Designing a minibinder against GldC

The binder covers a surface of the bacterial gliding motility protein GldC made of an exposed strand edge near the N terminus, the charged loop that follows it, and a largely hydrophobic patch on strands further along the chain. The 68-residue minibinder pairs its first strand with that edge and lays its helix across the patch and the loop.

Target sequence: MKQSEIKFTVSLDEEKVPVKLEWEASDSGMEGTKVCNATLLTIWDPNENTTLRIDLWTKDMLVDDMKRFFYENFFTLADTYQRATNDVELSSEIKKFATEFGKKAGILESTKL

Starting binder sequence: MKILTIYIYWDEDEKRIKFLIEIKDSDNSYIAIPKGDIIYVRKAGDEEPEEYTQREFMDALKDIAYQN

Predicted starting complex, target first:
């Protein structure tokens, strides 16, 4: 069985600010790196029984894009939590908050231009 | 412009997560070992790590990239 790798490559400008963020999955069947503007990587460390975080984003990640990124992540986290624990009630509570977050952040009421 | 690559791996001998950091156009690489809230970063081949919190870690890697 072949194992896949995921790696992140960060290009920094002269002020040490990320200007390009690339990732690669070696077993994706696609050649080369893929570009993104933000990643929130969380890892459960079984040796330390704690969460590791790597958060990276580039200059091109707009504030409104970051708000949308968090909004979508709240729903995905709720779904993953439910699938992992079968805790429907708390997952629903997270989604209720996520909807309120979307309203307060202006995502659900934004007008397209 | 500096370019760094972060690999995340499991060390089977030590049974822990480690980061390997490679800097483009440098012969140096760095190993980072998270232990709770602290991440210990050392240049490969050196003995003495520097200590960073998780919050400080990314900024430390950016500084390291520009020191090379």
């Amino acid at each position: 069985m072949k194992q896949s790798e995921i790696k992140f490559t960060v290009s920094l400008d002269e002020e040490k600010v990320p200007v390009k963020l690339e990732w690669e999955a070696s077993d994706s069947g696609m050649e080369g790196t893929k570009v993104c503007n933000a990643t929130l990587l969380t890892i459960w460390d079984p040796n330390e029984n704690t969460t590791l975080r790597i958060d990276l984003w580039t200059k091109d990640m707009l504030v409104d894009d970051m708000k949308r990124f968090f909004y979508e992540n709240f729903f995905t986290l709720a779904d993953t939590y439910q699938r992992a624990t079968n805790d429907v009630e708390l997952s629903s509570e997270i989604k209720k908050f996520a909807t309120e977050f979307g309203k307060k952040a202006g995502i659900l009421e934004s007008t397209k231009l | 412009m500096k370019i760094l690559t972060i690999y995340i791996y499991w060390d089977e001998d030590e049974k822990r997560i480690k980061f390997l950091i490679e800097i483009k156009d440098s012969d140096n690489s760095y190993i980072a070992i998270p232990k709770g809230d602290i991440i210990y970063v050392r240049k490969a081949g050196d003995e003495e790590p520097e200590e960073y919190t998780q919050r400080e870690f990314m900024d430390a890697l950016k500084d390291i990239a520009y020191q090379n």

Nothing here is measured in a lab: the structures are predicted, and each effect is judged by how the predicted interface scores. Every trial mutates the working design, meaning the best binder so far, and is compared with it.

What happens with I8V and Y66R? Binder I8, on the first strand, rests against target I43, while Y66, on the helix, lies along target L12, D13, E14 and K16 and hydrogen bonds to that loop's backbone. The pair scores far below the working design, and no reliable complex is predicted. A smaller hydrophobic side chain and a lost aromatic ring could each loosen the fit.

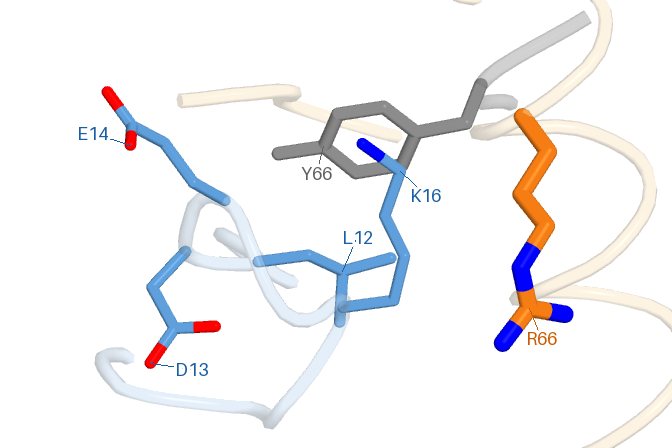
Y66R is shown with the old side chain in gray, the new one in orange, and target L12, D13, E14 and K16 in blue. Each close-up shows one of several predicted models, with close polar atoms joined by dashes; some don't hold up in repeat predictions, and the text doesn't count them.

How does the binder respond to W10S with Y66P? Its first-strand W10 sits against target P46, and its Y66 covers the target loop. The change is computed to be strongly unfavorable, leaving the binder's placement uncertain. Serine offers little of tryptophan's surface and proline tends to disrupt a helix, so either may be responsible.

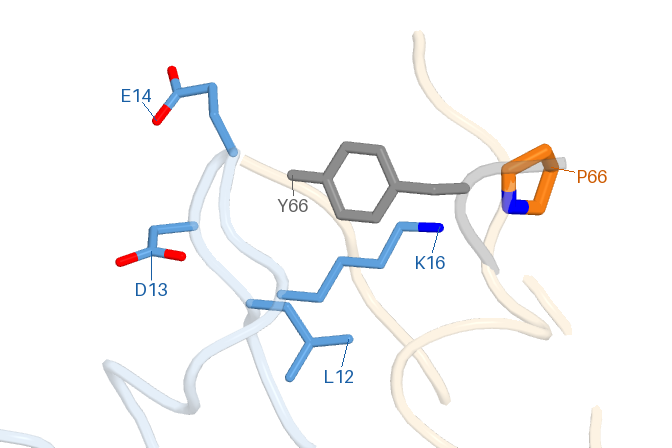
Y66P is shown beside target L12, D13, E14 and K16.

What about M1D and K62Q? Binder M1 only grazes target S11, L12 and E14, whereas K62 reaches from the helix to target L12, K16 and P18. This trial scores far lower and yields no dependable binding geometry. Lysine's long hydrocarbon stem may suit the leucine and proline better than glutamine does, though a new negative charge near target E14 could also matter.

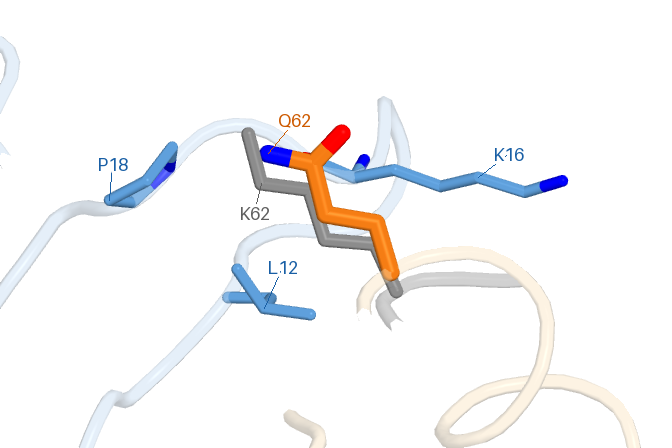
K62Q appears with target L12, K16 and P18.

What do two tyrosines, M1Y and K2Y, do at the start of the chain? Binder M1 makes only glancing contact, and K2 pairs its backbone with that of target L12. The result is computed to be very unfavorable, and the complex cannot be modelled with confidence. Tyrosine can make the same backbone bond, so the old contacts do not explain the loss.

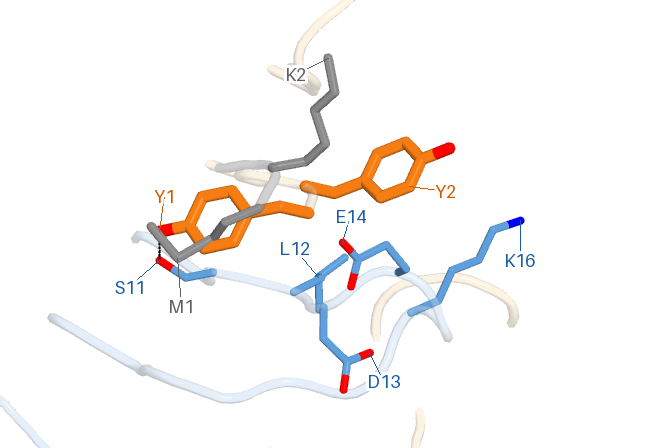
K2Y and M1Y are drawn with target S11, L12, D13, E14 and K16.

How do K62E and Y66R fare together? Both original helix residues touch target L12 and K16, and binder K62 also meets target P18. The variant scores far below the working design, with no trustworthy arrangement of the two chains. A shorter stem at one position and no ring at the other probably leave less nonpolar surface against the loop.

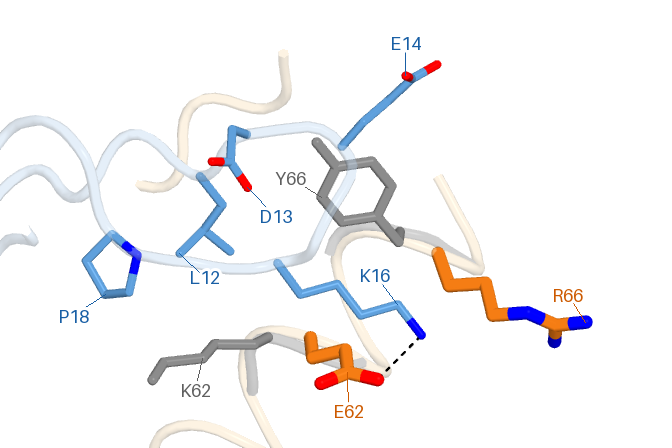
Y66R and K62E are shown near target L12, D13, E14, K16 and P18.

What follows from K2R with Y66F? Binder K2 holds target L12 through its backbone, and Y66 gives the target loop both a ring and hydrogen bonds. The score is essentially unchanged, so the starting sequence remains the working design. Binder R2 keeps the backbone bond, and F66 still lies against target L12, E14 and K16 without tyrosine's hydrogen bonds. This suggests that the ring matters more than the hydroxyl.

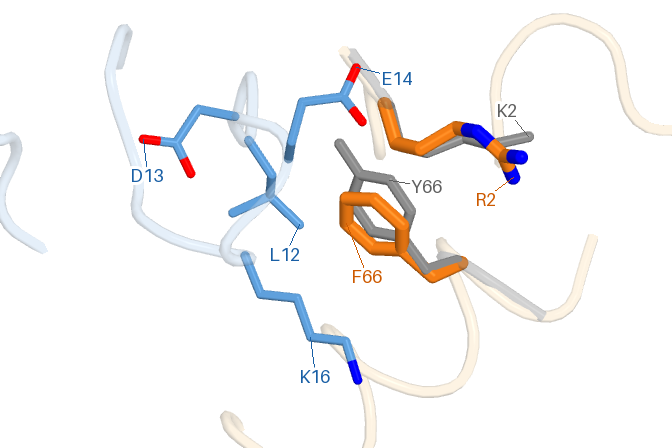
Y66F and K2R appear beside target L12, D13, E14 and K16.

What is the effect of I3R and Q54R? Binder I3 leans on target S11, while Q54, on the helix, touches target L52 and hydrogen bonds to the backbone of T51 and R53 on either side. The pair is computed to be unfavorable. Binder R3 stays against target S11 and adds a salt bridge to target E22. Binder R54 bonds to target T50 and T51 but lets go of L52 and R53. Glutamine's amide, which both donates and accepts hydrogen bonds, may match this stretch of backbone better.

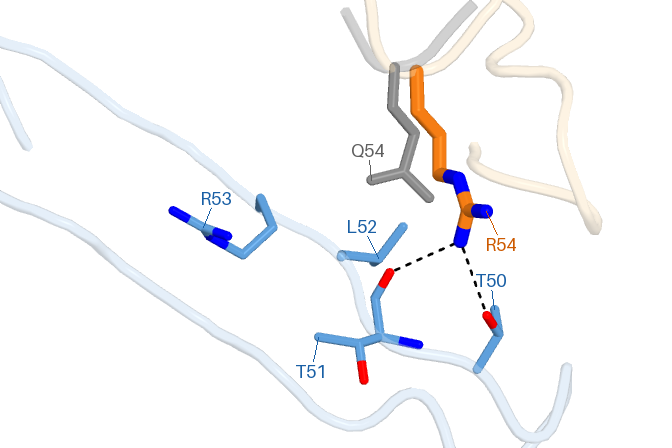
Q54R is drawn with target T50, T51, L52 and R53.

Where do I3T and V41L lead? Binder I3 contacts target S11, and V41, on the fourth strand, has no lasting contact with the target. The trial scores about level with the working design and is not kept. Binder T3 now hydrogen bonds to target S11, while L41 stays out of the interface. A polar contact seems able to stand in for the nonpolar one.

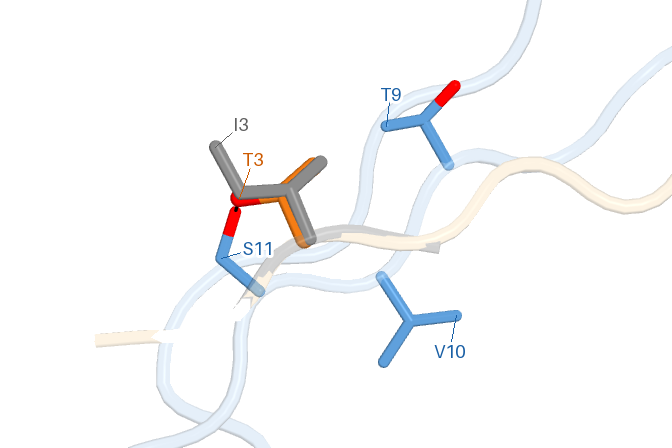
I3T is shown opposite target T9, V10 and S11.

What comes of T5N with Y66Q? Binder T5 touches target K7 and hydrogen bonds to target T9, and Y66 spans the target loop. This variant scores below the working design. Binder N5 preserves both contacts, but Q66 merely brushes target K16. Packing also shifts elsewhere: binder I8 leaves target I43, for example, and binder M58 gains target P18. The missing ring is the likelier cause, although the trial does not isolate it.

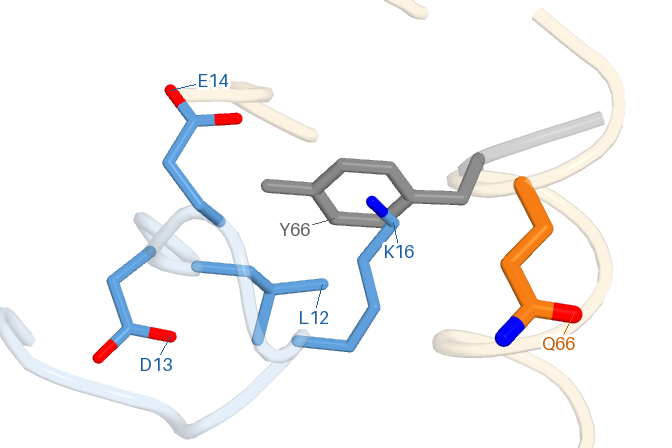
Y66Q appears with target L12, D13, E14 and K16.

How does the helix take Q54N and K62Q? Binder Q54 bridges the backbone of target T51 and R53, and K62 lies against target L12, K16 and P18. The combination is computed to be strongly unfavorable, and the prediction settles on no clear complex. Asparagine may be too short to make the bridge, but K62Q also figures in an earlier steep drop.

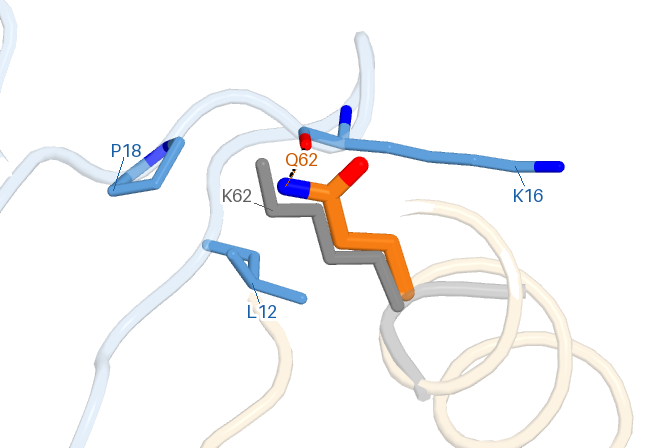
K62Q is shown next to target L12, K16 and P18.

What do L4R and I8T do to the first strand? Binder L4 meets target V10 through both backbone and side chain, and I8 touches target I43. They score far below the working design, with no credible placement of the binder. Both put polar groups where hydrophobic side chains met, which is probably costly.

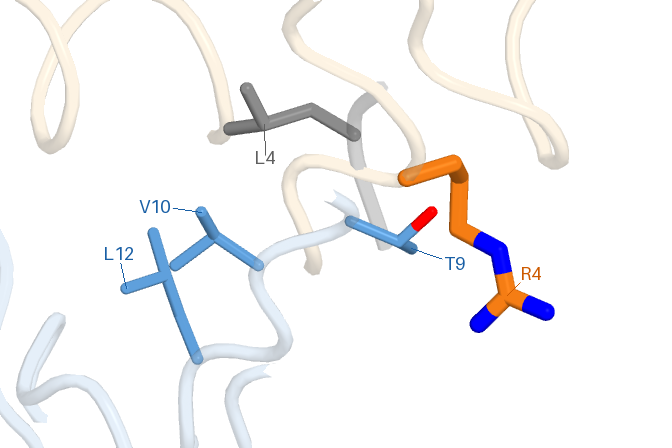
L4R is drawn with target T9, V10 and L12.

What happens with L4V and Q54L? Binder L4 sits against target V10, while Q54 bonds to the backbone around target L52. The effect is computed to be highly unfavorable, and the bound arrangement is left unresolved. Valine has less reach than leucine, and a leucine side chain cannot make glutamine's hydrogen bonds, so either loss could account for it.

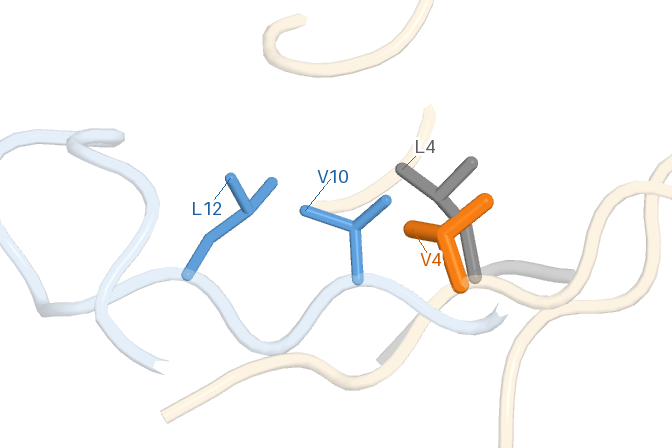
L4V appears beside target V10 and L12.

How do L4Y and K15N fare? Binder L4 pairs with and presses against target V10, and K15, on the second strand, just skims target N47. The pair scores above the working design and takes its place. Binder Y4 retains the contacts with target V10 and extends to target L12, while N15 remains peripheral. Binder I6 also gains packing against target F8, and binder I8 against target I54. The larger ring plausibly fills out the hydrophobic seam, though K15N may contribute.

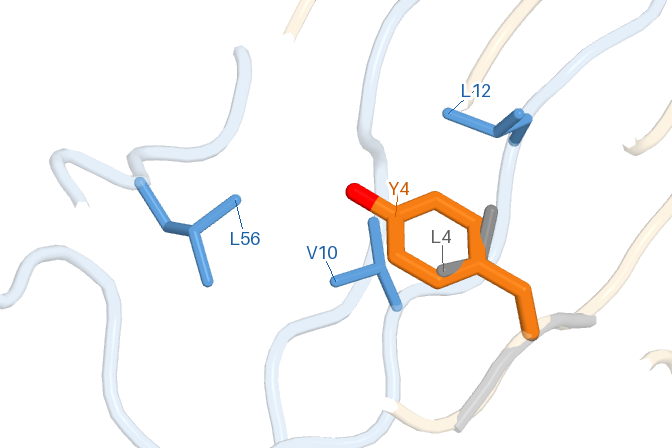
L4Y is shown with target V10, L12 and L56.

What about I17E and F19W on the second strand? Binder I17 touches target D45 and L52, and F19 rests on target I54. The change is computed to be unfavorable. Binder E17 trades its partners for target I43, and W19 covers target L52 as well as I54. Binder N15 gains a hydrogen bond to target N47, but I6 loses its packing against target F8 and G36 its bond to target E48. Repulsion from target D45, or the bulkier ring, may be shifting the fit.

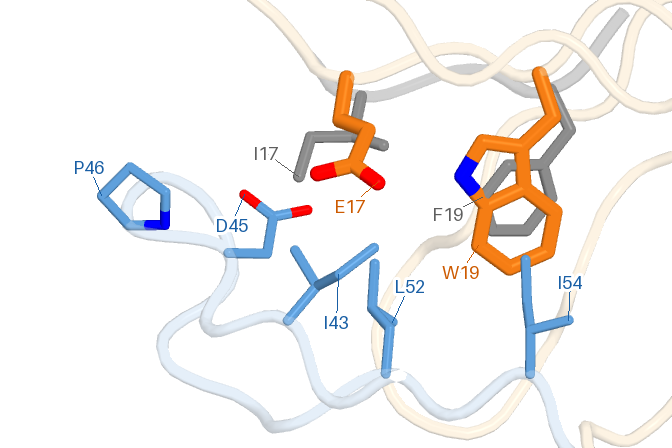
I17E and F19W are drawn among target I43, D45, P46, L52 and I54.

What results from R16K with A65L? Binder R16, on the second strand, forms a salt bridge with target E48, and A65, on the helix, scarcely reaches target L12. This trial scores far lower, and no reliable complex emerges. Leucine may crowd the space near target L12, or lysine may substitute poorly for arginine, but neither idea is tested alone.

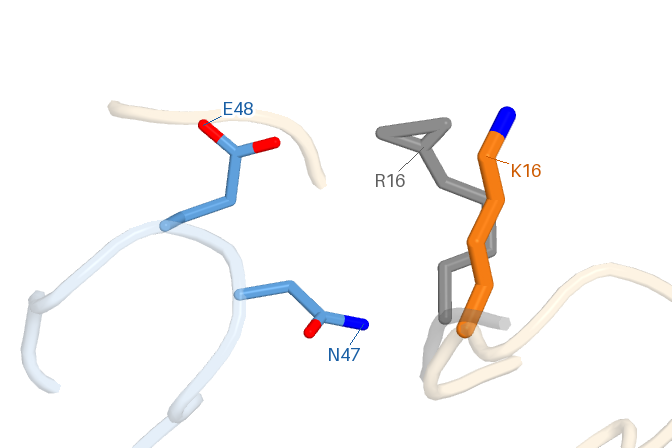
R16K appears with target N47 and E48.

How does the first strand respond to Y4H and I6M? Binder Y4 lies against target V10 and L12, and I6 against target F8. Together they are computed to be strongly unfavorable. The backbone bonds survive and binder H4 keeps the same partners, but the M6 side chain moves from target F8 to target I54. Binder I8 loses target I54, and binder F19 replaces I17 against target L52. Disturbed packing or histidine's smaller, more polar ring may explain the fall.

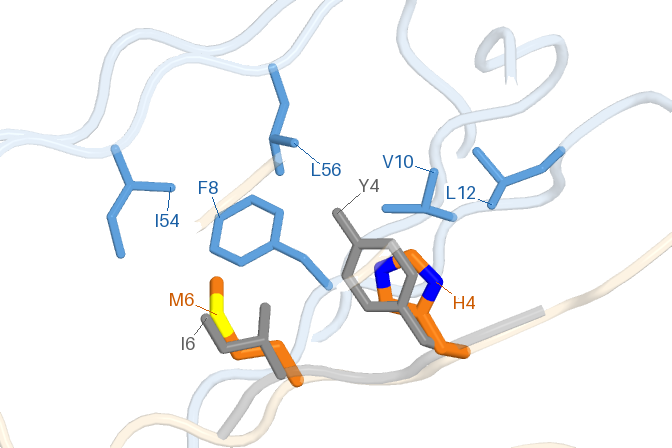
Y4H and I6M are shown with target F8, V10, L12, I54 and L56.

What does I3T do alongside E50K? Binder I3 leans on target S11, and E50, on the fifth strand, makes no steady contact. The pair is computed to be favorable, and both mutations join the working design. Binder T3 hydrogen bonds to target S11, while K50 finds no regular partner. Since I3T made little difference alongside V41L, the contacts alone do not explain the gain. The charge reversal could suit this acidic target at a distance, or threonine could work better next to binder Y4.

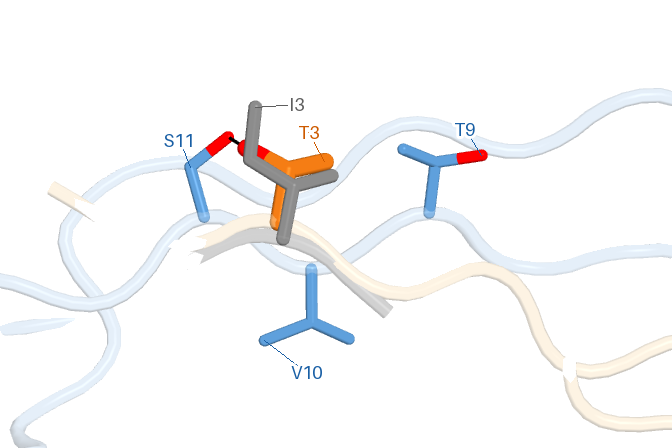
I3T is drawn beside target T9, V10 and S11.

Where do T3L and G36M lead? Binder T3 hydrogen bonds to target S11, and G36, in a loop, uses its backbone to bond to target E48. The variant scores far below the working design. Binder L3 gives up the hydrogen bond and touches target T9, M36 keeps the backbone bond, and I6 loses its packing against target F8. Leucine lacks the strand-favoring beta branch shared by threonine and isoleucine, and methionine may strain a loop shaped around glycine.

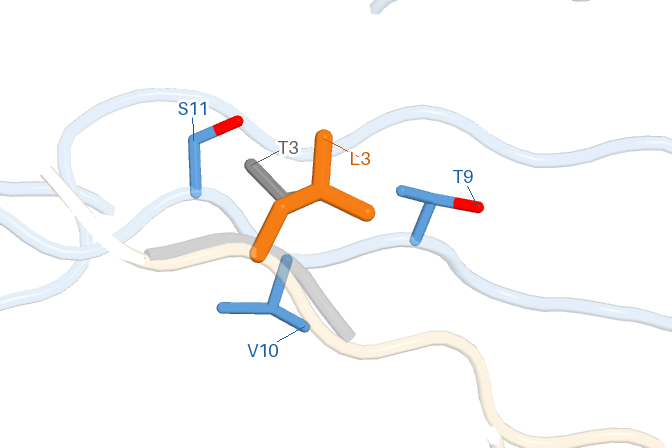
T3L appears opposite target T9, V10 and S11.

What is the effect of K43L and R55D? Neither binder K43, on the fourth strand, nor R55, on the helix, consistently touches the target. The computed effect is about neutral, and the working design stands. Binder L43 remains clear of the interface and D55 only grazes target R53, so the opposite charges probably meet too loosely to matter.

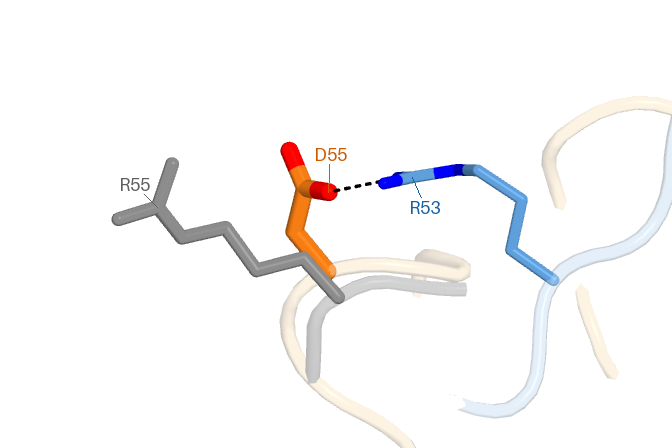
R55D is shown with target R53.

The best design overall carries I3T, L4Y, K15N and E50K. It scores far above the starting binder, and its interface is predicted with confidence.

Final binder sequence: MKTYTIYIYWDEDENRIKFLIEIKDSDNSYIAIPKGDIIYVRKAGDEEPKEYTQREFMDALKDIAYQN

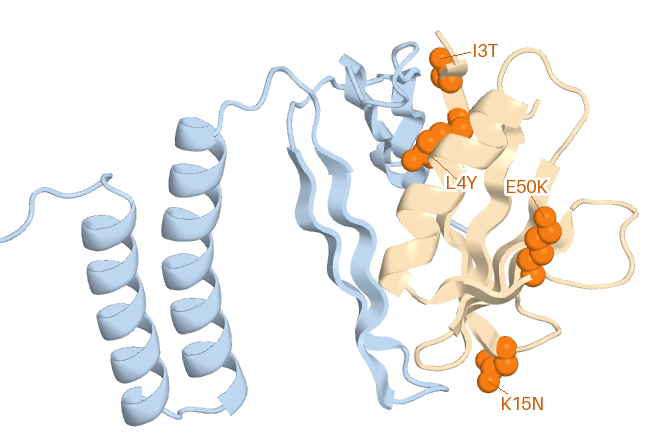
The whole final complex is shown with the target in pale blue, the binder in pale orange, and the side chains that differ from the start as orange spheres.

The predictions favor a binder whose first strand pairs with the target backbone from I6 to L12. On that binder strand they prefer a beta-branched residue at position 3, where threonine can bond to target S11, and tyrosine at 4 to cover target V10 and L12. Binder isoleucines at 6, 8 and 17 and phenylalanine at 19 meet the hydrophobic surface formed by target F8, I43, L52 and I54, while binder W10 covers target P46. On the helix, the predictions favor glutamine at 54 for the target backbone, and lysine at 62 and an aromatic ring at 66 for the loop around target L12.

Because the mutations come in pairs, cautions about single positions are inferences. The lower-scoring designs argue against putting polar or charged groups at binder positions 4, 8 and 17, shrinking position 4, replacing Q54 or K62, removing the ring at 66, and adding bulk at G36 or A65. Binder positions 41, 43, 50 and 55, which have little or no contact with the target, appear to leave the most room for change.